Engineer: The target is an anti-sigma factor antagonist from Bacteroidota: MILIETNNEKAIIIEIRGRLDTTNFSQLEQKIMGHIEAGKIDILIDCSAMDYVSSSGLRIFLIALKKITALNGQFVLCGLMDNIREIFEISGFTSIFKIYDDQQTALHTF

The starting nanobody, numbered sequentially, is: EVQLVESGGGLVQAGGSLRLSCVASGIMDEDDIMAWYRQPPGNERDWVATILADFILYADSVKGRFTVSRDNAKNTLYLQMNSLEPEDTATYYCWDNENNIWGQGTLVTVSS

The two are predicted to dock like this:
Amino acid sequence: MILIETNNEKAIIIEIRGRLDTTNFSQLEQKIMGHIEAGKIDILIDCSAMDYVSSSGLRIFLIALKKITALNGQFVLCGLMDNIREIFEISGFTSIFKIYDDQQTALHTF
Amino acid sequence: EVQLVESGGGLVQAGGSLRLSCVASGIMDEDDIMAWYRQPPGNERDWVATILADFILYADSVKGRFTVSRDNAKNTLYLQMNSLEPEDTATYYCWDNENNIWGQGTLVTVSS
Repeated sequence: MILIETNNEKAIIIEIRGRLDTTNFSQLEQKIMGHIEAGKIDILIDCSAMDYVSSSGLRIFLIALKKITALNGQFVLCGLMDNIREIFEISGFTSIFKIYDDQQTALHTF
Repeated sequence: EVQLVESGGGLVQAGGSLRLSCVASGIMDEDDIMAWYRQPPGNERDWVATILADFILYADSVKGRFTVSRDNAKNTLYLQMNSLEPEDTATYYCWDNENNIWGQGTLVTVSS
């Protein structure tokens, strides 16, 4: 898994490349929590190169959403691949996450 | 291979309560995503609730009336349904993400 970070004037953008799974989910958690601790509570996760997510990885998204929402920030996802979008739909996650097709569309919501 | 079997459905008066069970034939893991769905007669399946570890999510239409719980020792997922309304009439299904399987469903009929 490779994490690529961009600091945009509207949000911190974190791109996930490869697999988000039980072996690496803590890297993403630590990066998100570090931004929250620094007062950066507007975060966009770009999933366009993420081809797998485990339940442990999905739990990090839920933790981040809960913490950021409690601080009145915005936690947004974009670019979910079709197989991963299907998991989100069946799990009911599409009803609680803000999910967009790409970064440009998602950044309009900050 | 894991199978899911729902039970506890039946006929109940409006304002009543029912508890549904979903028994898995395999080991139920707290990190597994499981969900309840319902299919009203002549309609699509609608999401009801999801559990992943300590996170429980509810559809707005059932929030405050329905409660999900899990007993991993019994490999059982529960749906406690209170303050039932005729609109809750549906076949209720459980789903397991790890195996991508559905139960066969249990019918709940709420009469006015």

Analyst: All structures and outcomes here are computed predictions, and real binding may differ.

Engineer: The first round changes the binder's leucine 52 to isoleucine, in CDR2. Leu52 rests against the target's Leu58 and Arg59. Would you expect this to destabilise the complex?

Analyst: Yes, it is likely destabilised. Ile52 trades target Leu58 for Leu62, and the binder loses its Asp31 hydrogen bond and Asp54 salt bridge. Branching nearer the backbone may displace the loops. The starting design remains the template.

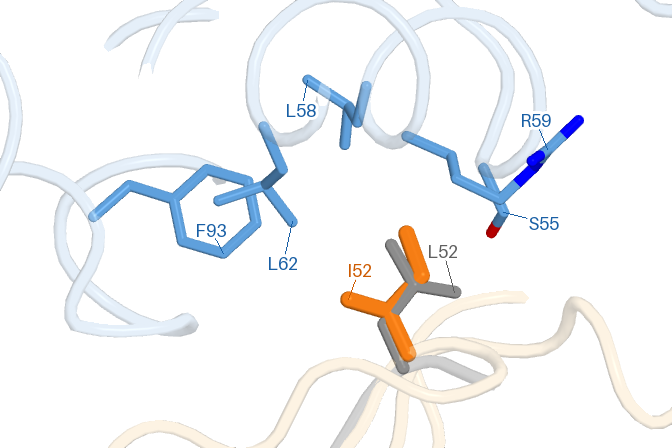
Leucine 52 to isoleucine, with the old side chain gray, the new orange, and target residues including Leu58, Arg59 and Leu62 blue. These views use one predicted model apiece and draw its polar contacts as dashes; only those that persist from model to model count as bonds in the text.

Engineer: Is leucine 52 to tyrosine, at that same contact, a downgrade?

Analyst: Yes, a large predicted downgrade, with no reliable binding arrangement. The ring may be too bulky here.

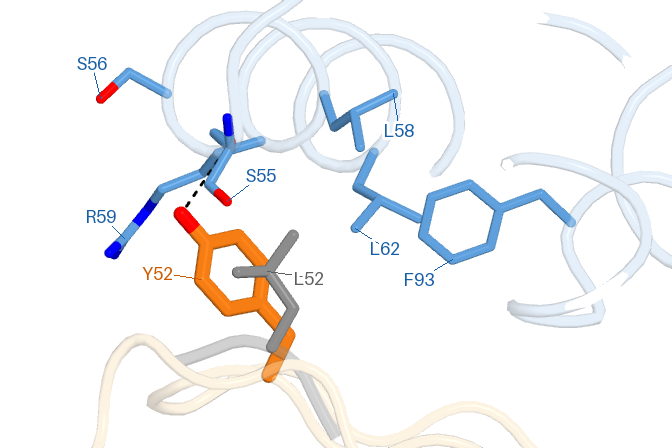
Leucine 52 to tyrosine, near target Leu58 and Arg59.

Engineer: Next come isoleucine 33 to leucine, threonine 50 to arginine and phenylalanine 55 to tyrosine. In the binder, Ile33 grazes the target, Thr50 hydrogen-bonds to target Ser91's backbone, and Phe55 covers target Arg59, Leu62 and Ile63. Tighter or looser?

Analyst: Much looser, by prediction, and the placement is uncertain. Arginine may crowd threonine's site, but no substitution is isolated.

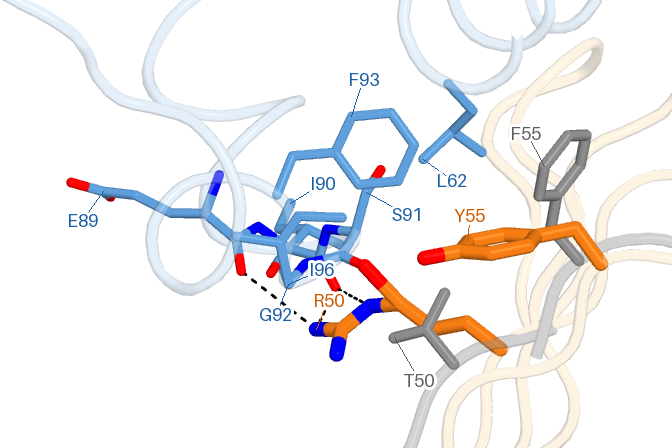
Threonine 50 to arginine and phenylalanine 55 to tyrosine, near target Ser91 and Leu62.

Engineer: Classify the effect on binding of threonine 50 to asparagine, at that contact with target Ser91.

Analyst: Sharply decreased in the model, which finds no convincing complex. Asparagine can hydrogen-bond too, so threonine's shape probably matters.

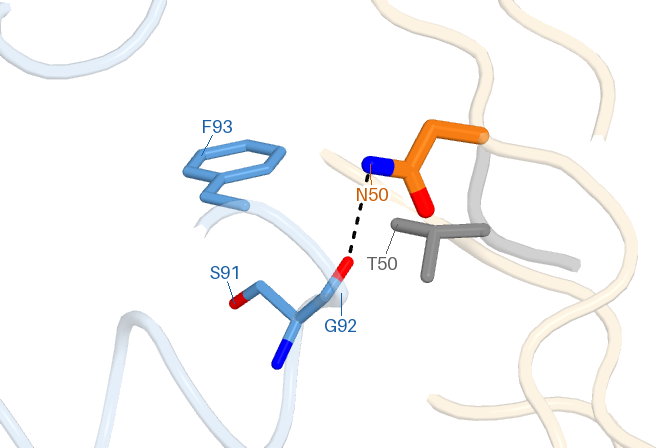
Threonine 50 to asparagine, near target Ser91 and Phe93.

Engineer: In CDR3, Trp95 lies against the target's Ile90. After tryptophan 95 to phenylalanine, how well does the nanobody bind?

Analyst: Probably less well. Phe95 still meets Ile90, but the binder's Asp54 salt bridge disappears. A smaller ring might let the binder shift.

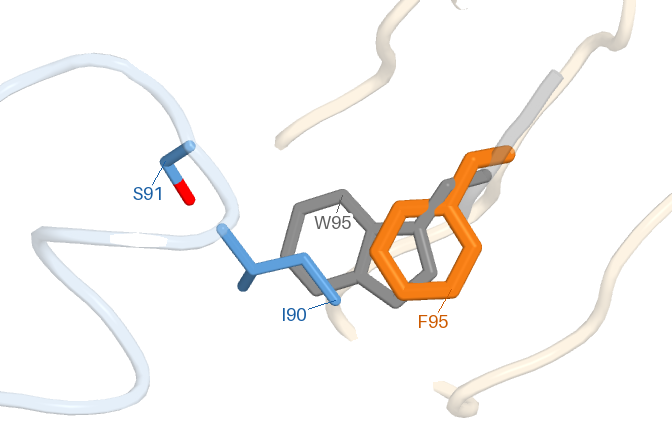
Tryptophan 95 to phenylalanine, near target Ile90 and Ser91.

Engineer: Take aspartate 31 to serine, leucine 52 to histidine and alanine 53 to valine. Asp31 makes a backbone hydrogen bond with target Ser55, while Leu52 and Ala53 both meet target Arg59. Might binding be poorer?

Analyst: Yes, far poorer binding is expected, with no dependable placement. Polar histidine may suit target Leu58 badly, though the other substitutions could contribute.

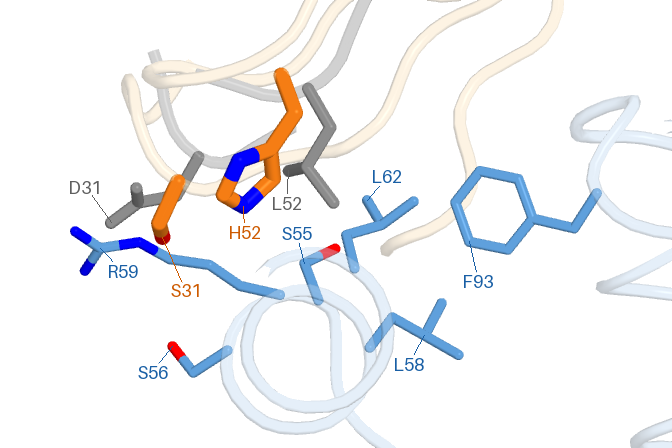
Leucine 52 to histidine and aspartate 31 to serine, near target Ser55, Leu58 and Arg59.

Engineer: Would leucine 52 to isoleucine, alanine 53 to glycine and leucine 57 to arginine destabilise the complex? The first two touch target Arg59, and Leu57 sits on target Phe93 and Ile96.

Analyst: Yes, likely severely, leaving the arrangement unresolved. Ile52 already hurts alone, and a charge against that hydrophobic patch may compound it.

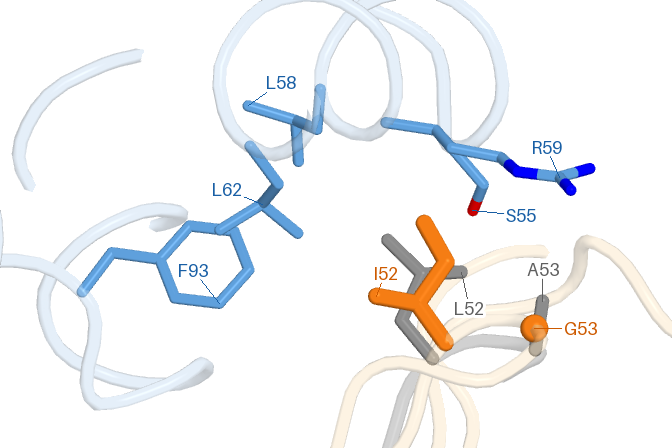
Leucine 52 to isoleucine and alanine 53 to glycine, near target Leu58 and Arg59.

Engineer: Consider threonine 50 to alanine, leucine 52 to glutamate and aspartate 54 to glutamate. These positions meet the target's Ser91, Leu58 and Arg59, the last through a salt bridge. A downgrade?

Analyst: Yes, a steep predicted one, without a trustworthy complex. Removing a hydroxyl and burying a charge are plausible, inseparable causes.

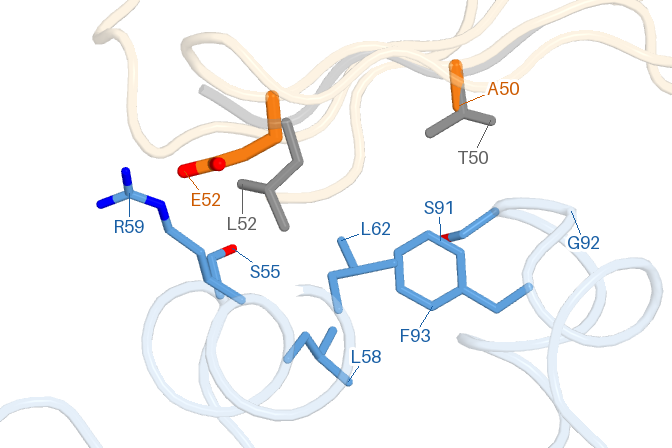
Leucine 52 to glutamate and threonine 50 to alanine, overlaid on the template's pose near target Leu58 and Ser91.

Engineer: Tighter or looser after tryptophan 95 to tyrosine, against target Ile90?

Analyst: Looser, the model suggests. Tyr95 keeps that contact, while target Arg59 switches its salt bridge from the binder's Asp54 to Asp31. As with phenylalanine, a single ring seems an incomplete replacement.

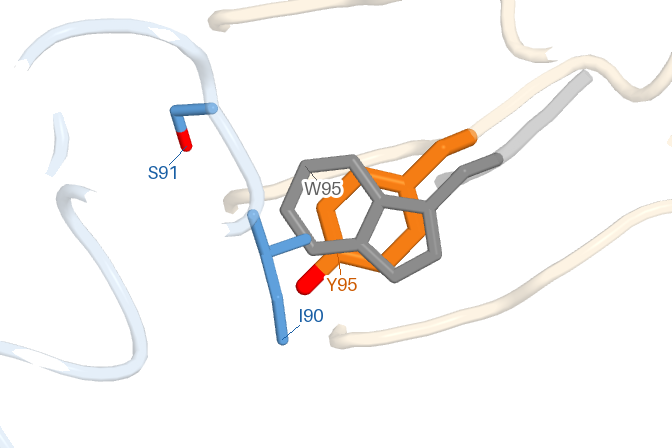
Tryptophan 95 to tyrosine, near target Ile90 and Ser91.

Engineer: Classify phenylalanine 55 to valine, where the ring covers target Arg59, Leu62 and Ile63.

Analyst: Predicted binding is greatly decreased. Val55 only brushes Leu62, and added contacts from the binder's Ile33 and Leu52 don't compensate. Valine is probably too short to cover this helix.

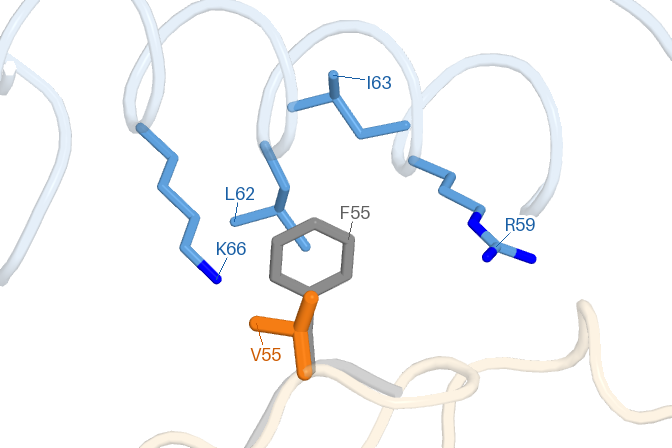
Phenylalanine 55 to valine, near target Arg59, Leu62 and Ile63.

Engineer: Ala53 touches target Arg59. How well does it bind after alanine 53 to tryptophan?

Analyst: Probably about as well, so the template stays. Trp53 meets only that same arginine, suggesting its extra bulk faces solvent.

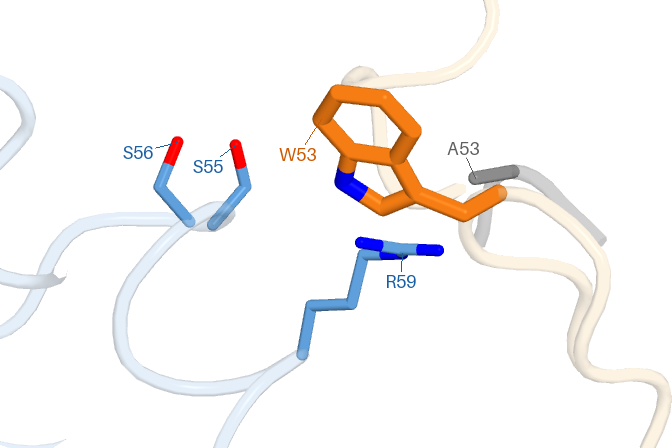
Alanine 53 to tryptophan, near target Ser56 and Arg59.

Engineer: Might aspartate 54 to glutamate alone, at the salt bridge with target Arg59, weaken binding?

Analyst: No, it should bind better, and this becomes the template. The bridge persists, and the binder's Leu52 gains target Leu62 while Ala53 eases off Arg59. Glutamate's longer reach may let the loop settle more comfortably.

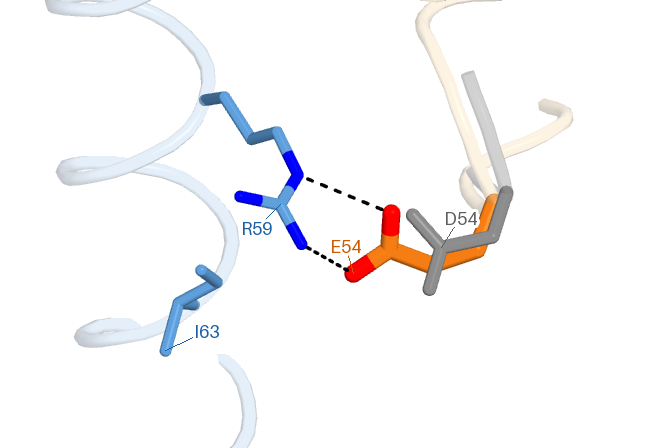
Aspartate 54 to glutamate, near target Arg59 and Ile63.

Engineer: In CDR3, Asn97 skims target Ser55 and Ile87. Would asparagine 97 to tyrosine destabilise the complex?

Analyst: Yes, it likely does. Tyr97 hydrogen-bonds to target Val53's backbone and leans on Ile87, so these contacts don't explain the decline.

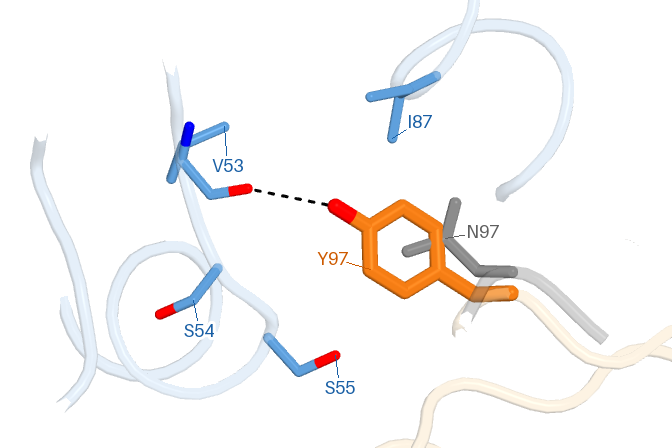
Asparagine 97 to tyrosine, near target Val53 and Ile87.

Engineer: Now aspartate 32 to tryptophan, alanine 53 to methionine and glutamate 54 to tyrosine. Asp32 grazes target Ser55, Ala53 grazes target Arg59, and Glu54 pairs with that arginine. A downgrade?

Analyst: Yes, a major one in the prediction. Met53 meets Arg59, but Trp32 finds no lasting partner and Tyr54 merely brushes target Ile63. The lost salt bridge is a likely, though unisolated, cause.

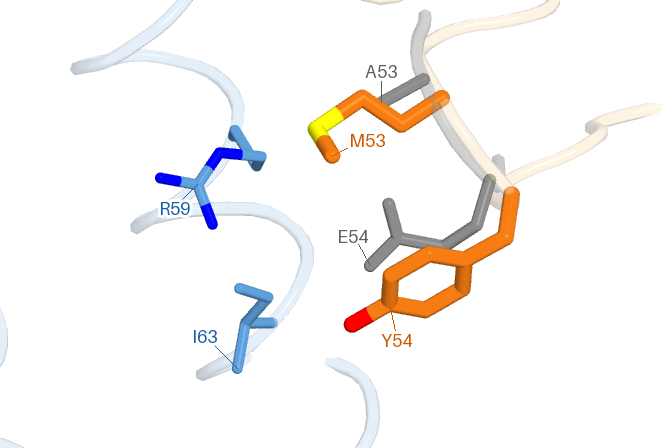
Glutamate 54 to tyrosine and alanine 53 to methionine, near target Arg59 and Ile63.

Engineer: In CDR1, Asp31 has its backbone hydrogen bond with target Ser55. Tighter or looser after aspartate 31 to methionine?

Analyst: Tighter, as modelled, and it joins Glu54 in the template. Met31 keeps the bond and lies along target Ser55, Ser56 and Arg59, while the binder's Trp102 reaches target Ile90. A flexible, nonpolar chain probably covers this surface better.

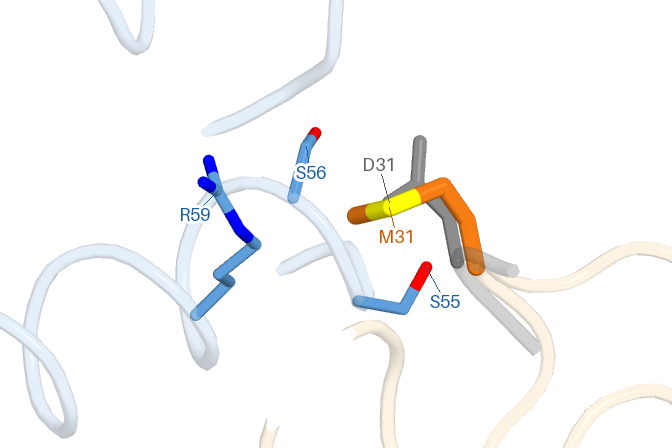
Aspartate 31 to methionine, near target Ser55, Ser56 and Arg59.

Engineer: On this template, classify threonine 50 to asparagine. Thr50 still bonds to and nestles against target Ser91.

Analyst: Strongly decreased again, by prediction. Asn50 keeps the hydrogen bond but not the packing, and the binder's Ile33 and Trp102 lose contacts. The bond alone appears insufficient.

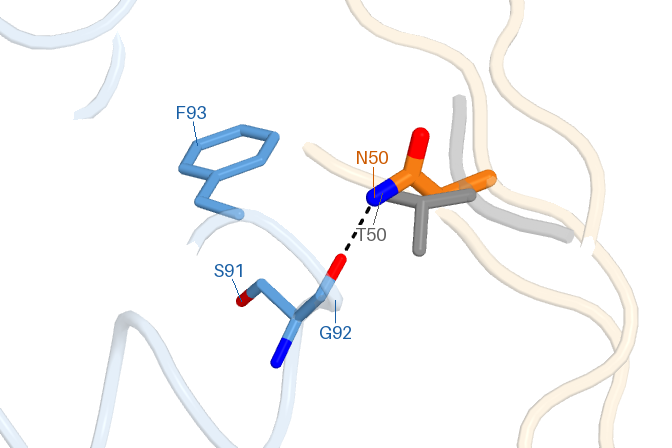
Threonine 50 to asparagine, near target Ser91, Gly92 and Phe93.

Engineer: How well does it bind after leucine 52 to threonine, alanine 53 to aspartate and leucine 57 to valine? Leu52 contacts target Leu58, Arg59 and Leu62, Ala53 skims that arginine, and Leu57 covers target Phe93 and Ile96.

Analyst: Probably far less well, with no credible docking. Shrinking both leucines may leave gaps, though blame can't be apportioned.

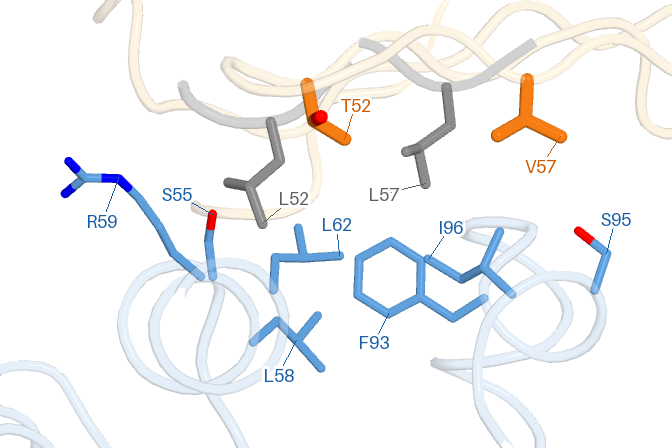
Leucine 52 to threonine and leucine 57 to valine, near target Leu58, Leu62, Phe93 and Ile96.

Engineer: Take glutamate 30 to aspartate, isoleucine 33 to leucine and leucine 57 to isoleucine. Glu30 has no stable partner, Ile33 meets target Ser55, and Leu57 meets target Phe93 and Ile96. Might binding suffer?

Analyst: No, it should improve, and all three enter the template. Asp30 stays unengaged, Leu33 turns to target Ser91, and Ile57 keeps both partners. The binder's Trp47 gains a hydrogen bond to Ser91's backbone, and Thr50 reaches Phe93. The fit seems snugger, but no single substitution earns the credit.

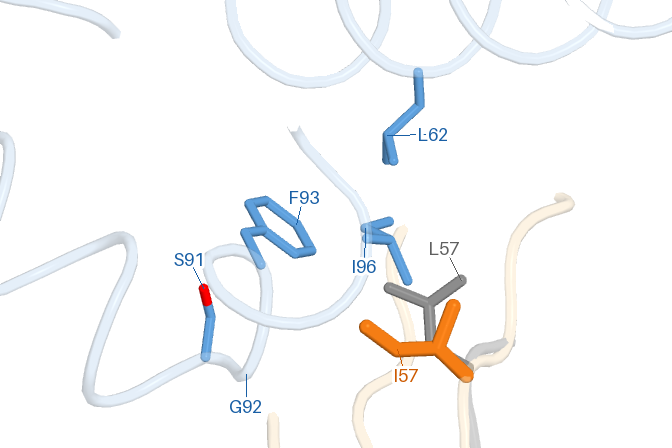
Leucine 57 to isoleucine, near target Phe93 and Ile96.

Engineer: Trp95 now touches target Ile90 and Ser91. Would tryptophan 95 to leucine destabilise the complex?

Analyst: Yes, likely so. Leu95 holds no consistent contact. The binder's Asn97 gains a hydrogen bond to target Ser91, but Leu33 loses its contact there and Trp47 its bond. Tryptophan's broad ring again seems important.

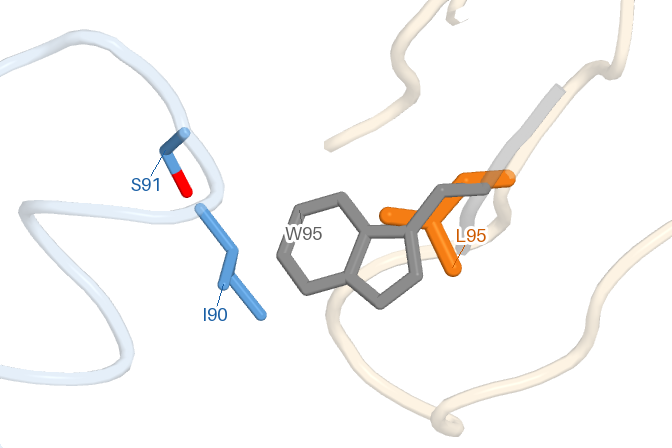
Tryptophan 95 to leucine, near target Ile90 and Ser91.

Engineer: Which design is best overall?

Analyst: The one carrying Asp30, Met31, Leu33, Glu54 and Ile57, predicted to bind far better than the start, with a confidently modelled interface: EVQLVESGGGLVQAGGSLRLSCVASGIMDDMDLMAWYRQPPGNERDWVATILAEFIIYADSVKGRFTVSRDNAKNTLYLQMNSLEPEDTATYYCWDNENNIWGQGTLVTVSS

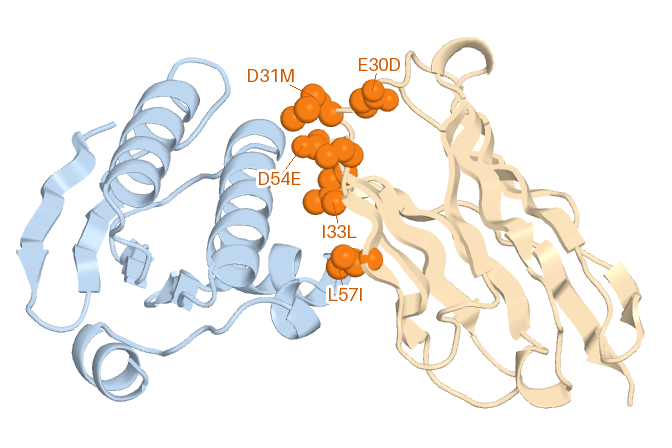
The final complex, with the target pale blue, the binder pale orange and the changed side chains as orange spheres.

Engineer: What does this target want from a binder?

Analyst: The predictions favor covering two patches. Along the target's helix from Ser55 to Lys66, they favor flexible methionine at binder position 31, leucine at 52, a large hydrophobic ring at 55, and glutamate at 54 to pair with Arg59. Position 53 tolerates bulk without benefit.

Around the target's Ile90 to Ile96, they favor tryptophan at binder position 95, compact hydrogen-bonding threonine at 50, and leucine at 33 together with isoleucine at 57, supported by framework Tyr37, Trp47 and Trp102.

They argue against reshaping the binder's Leu52 or Thr50, shrinking Phe55 or Trp95, putting tyrosine at 97 and, less certainly, giving up the acid at 54.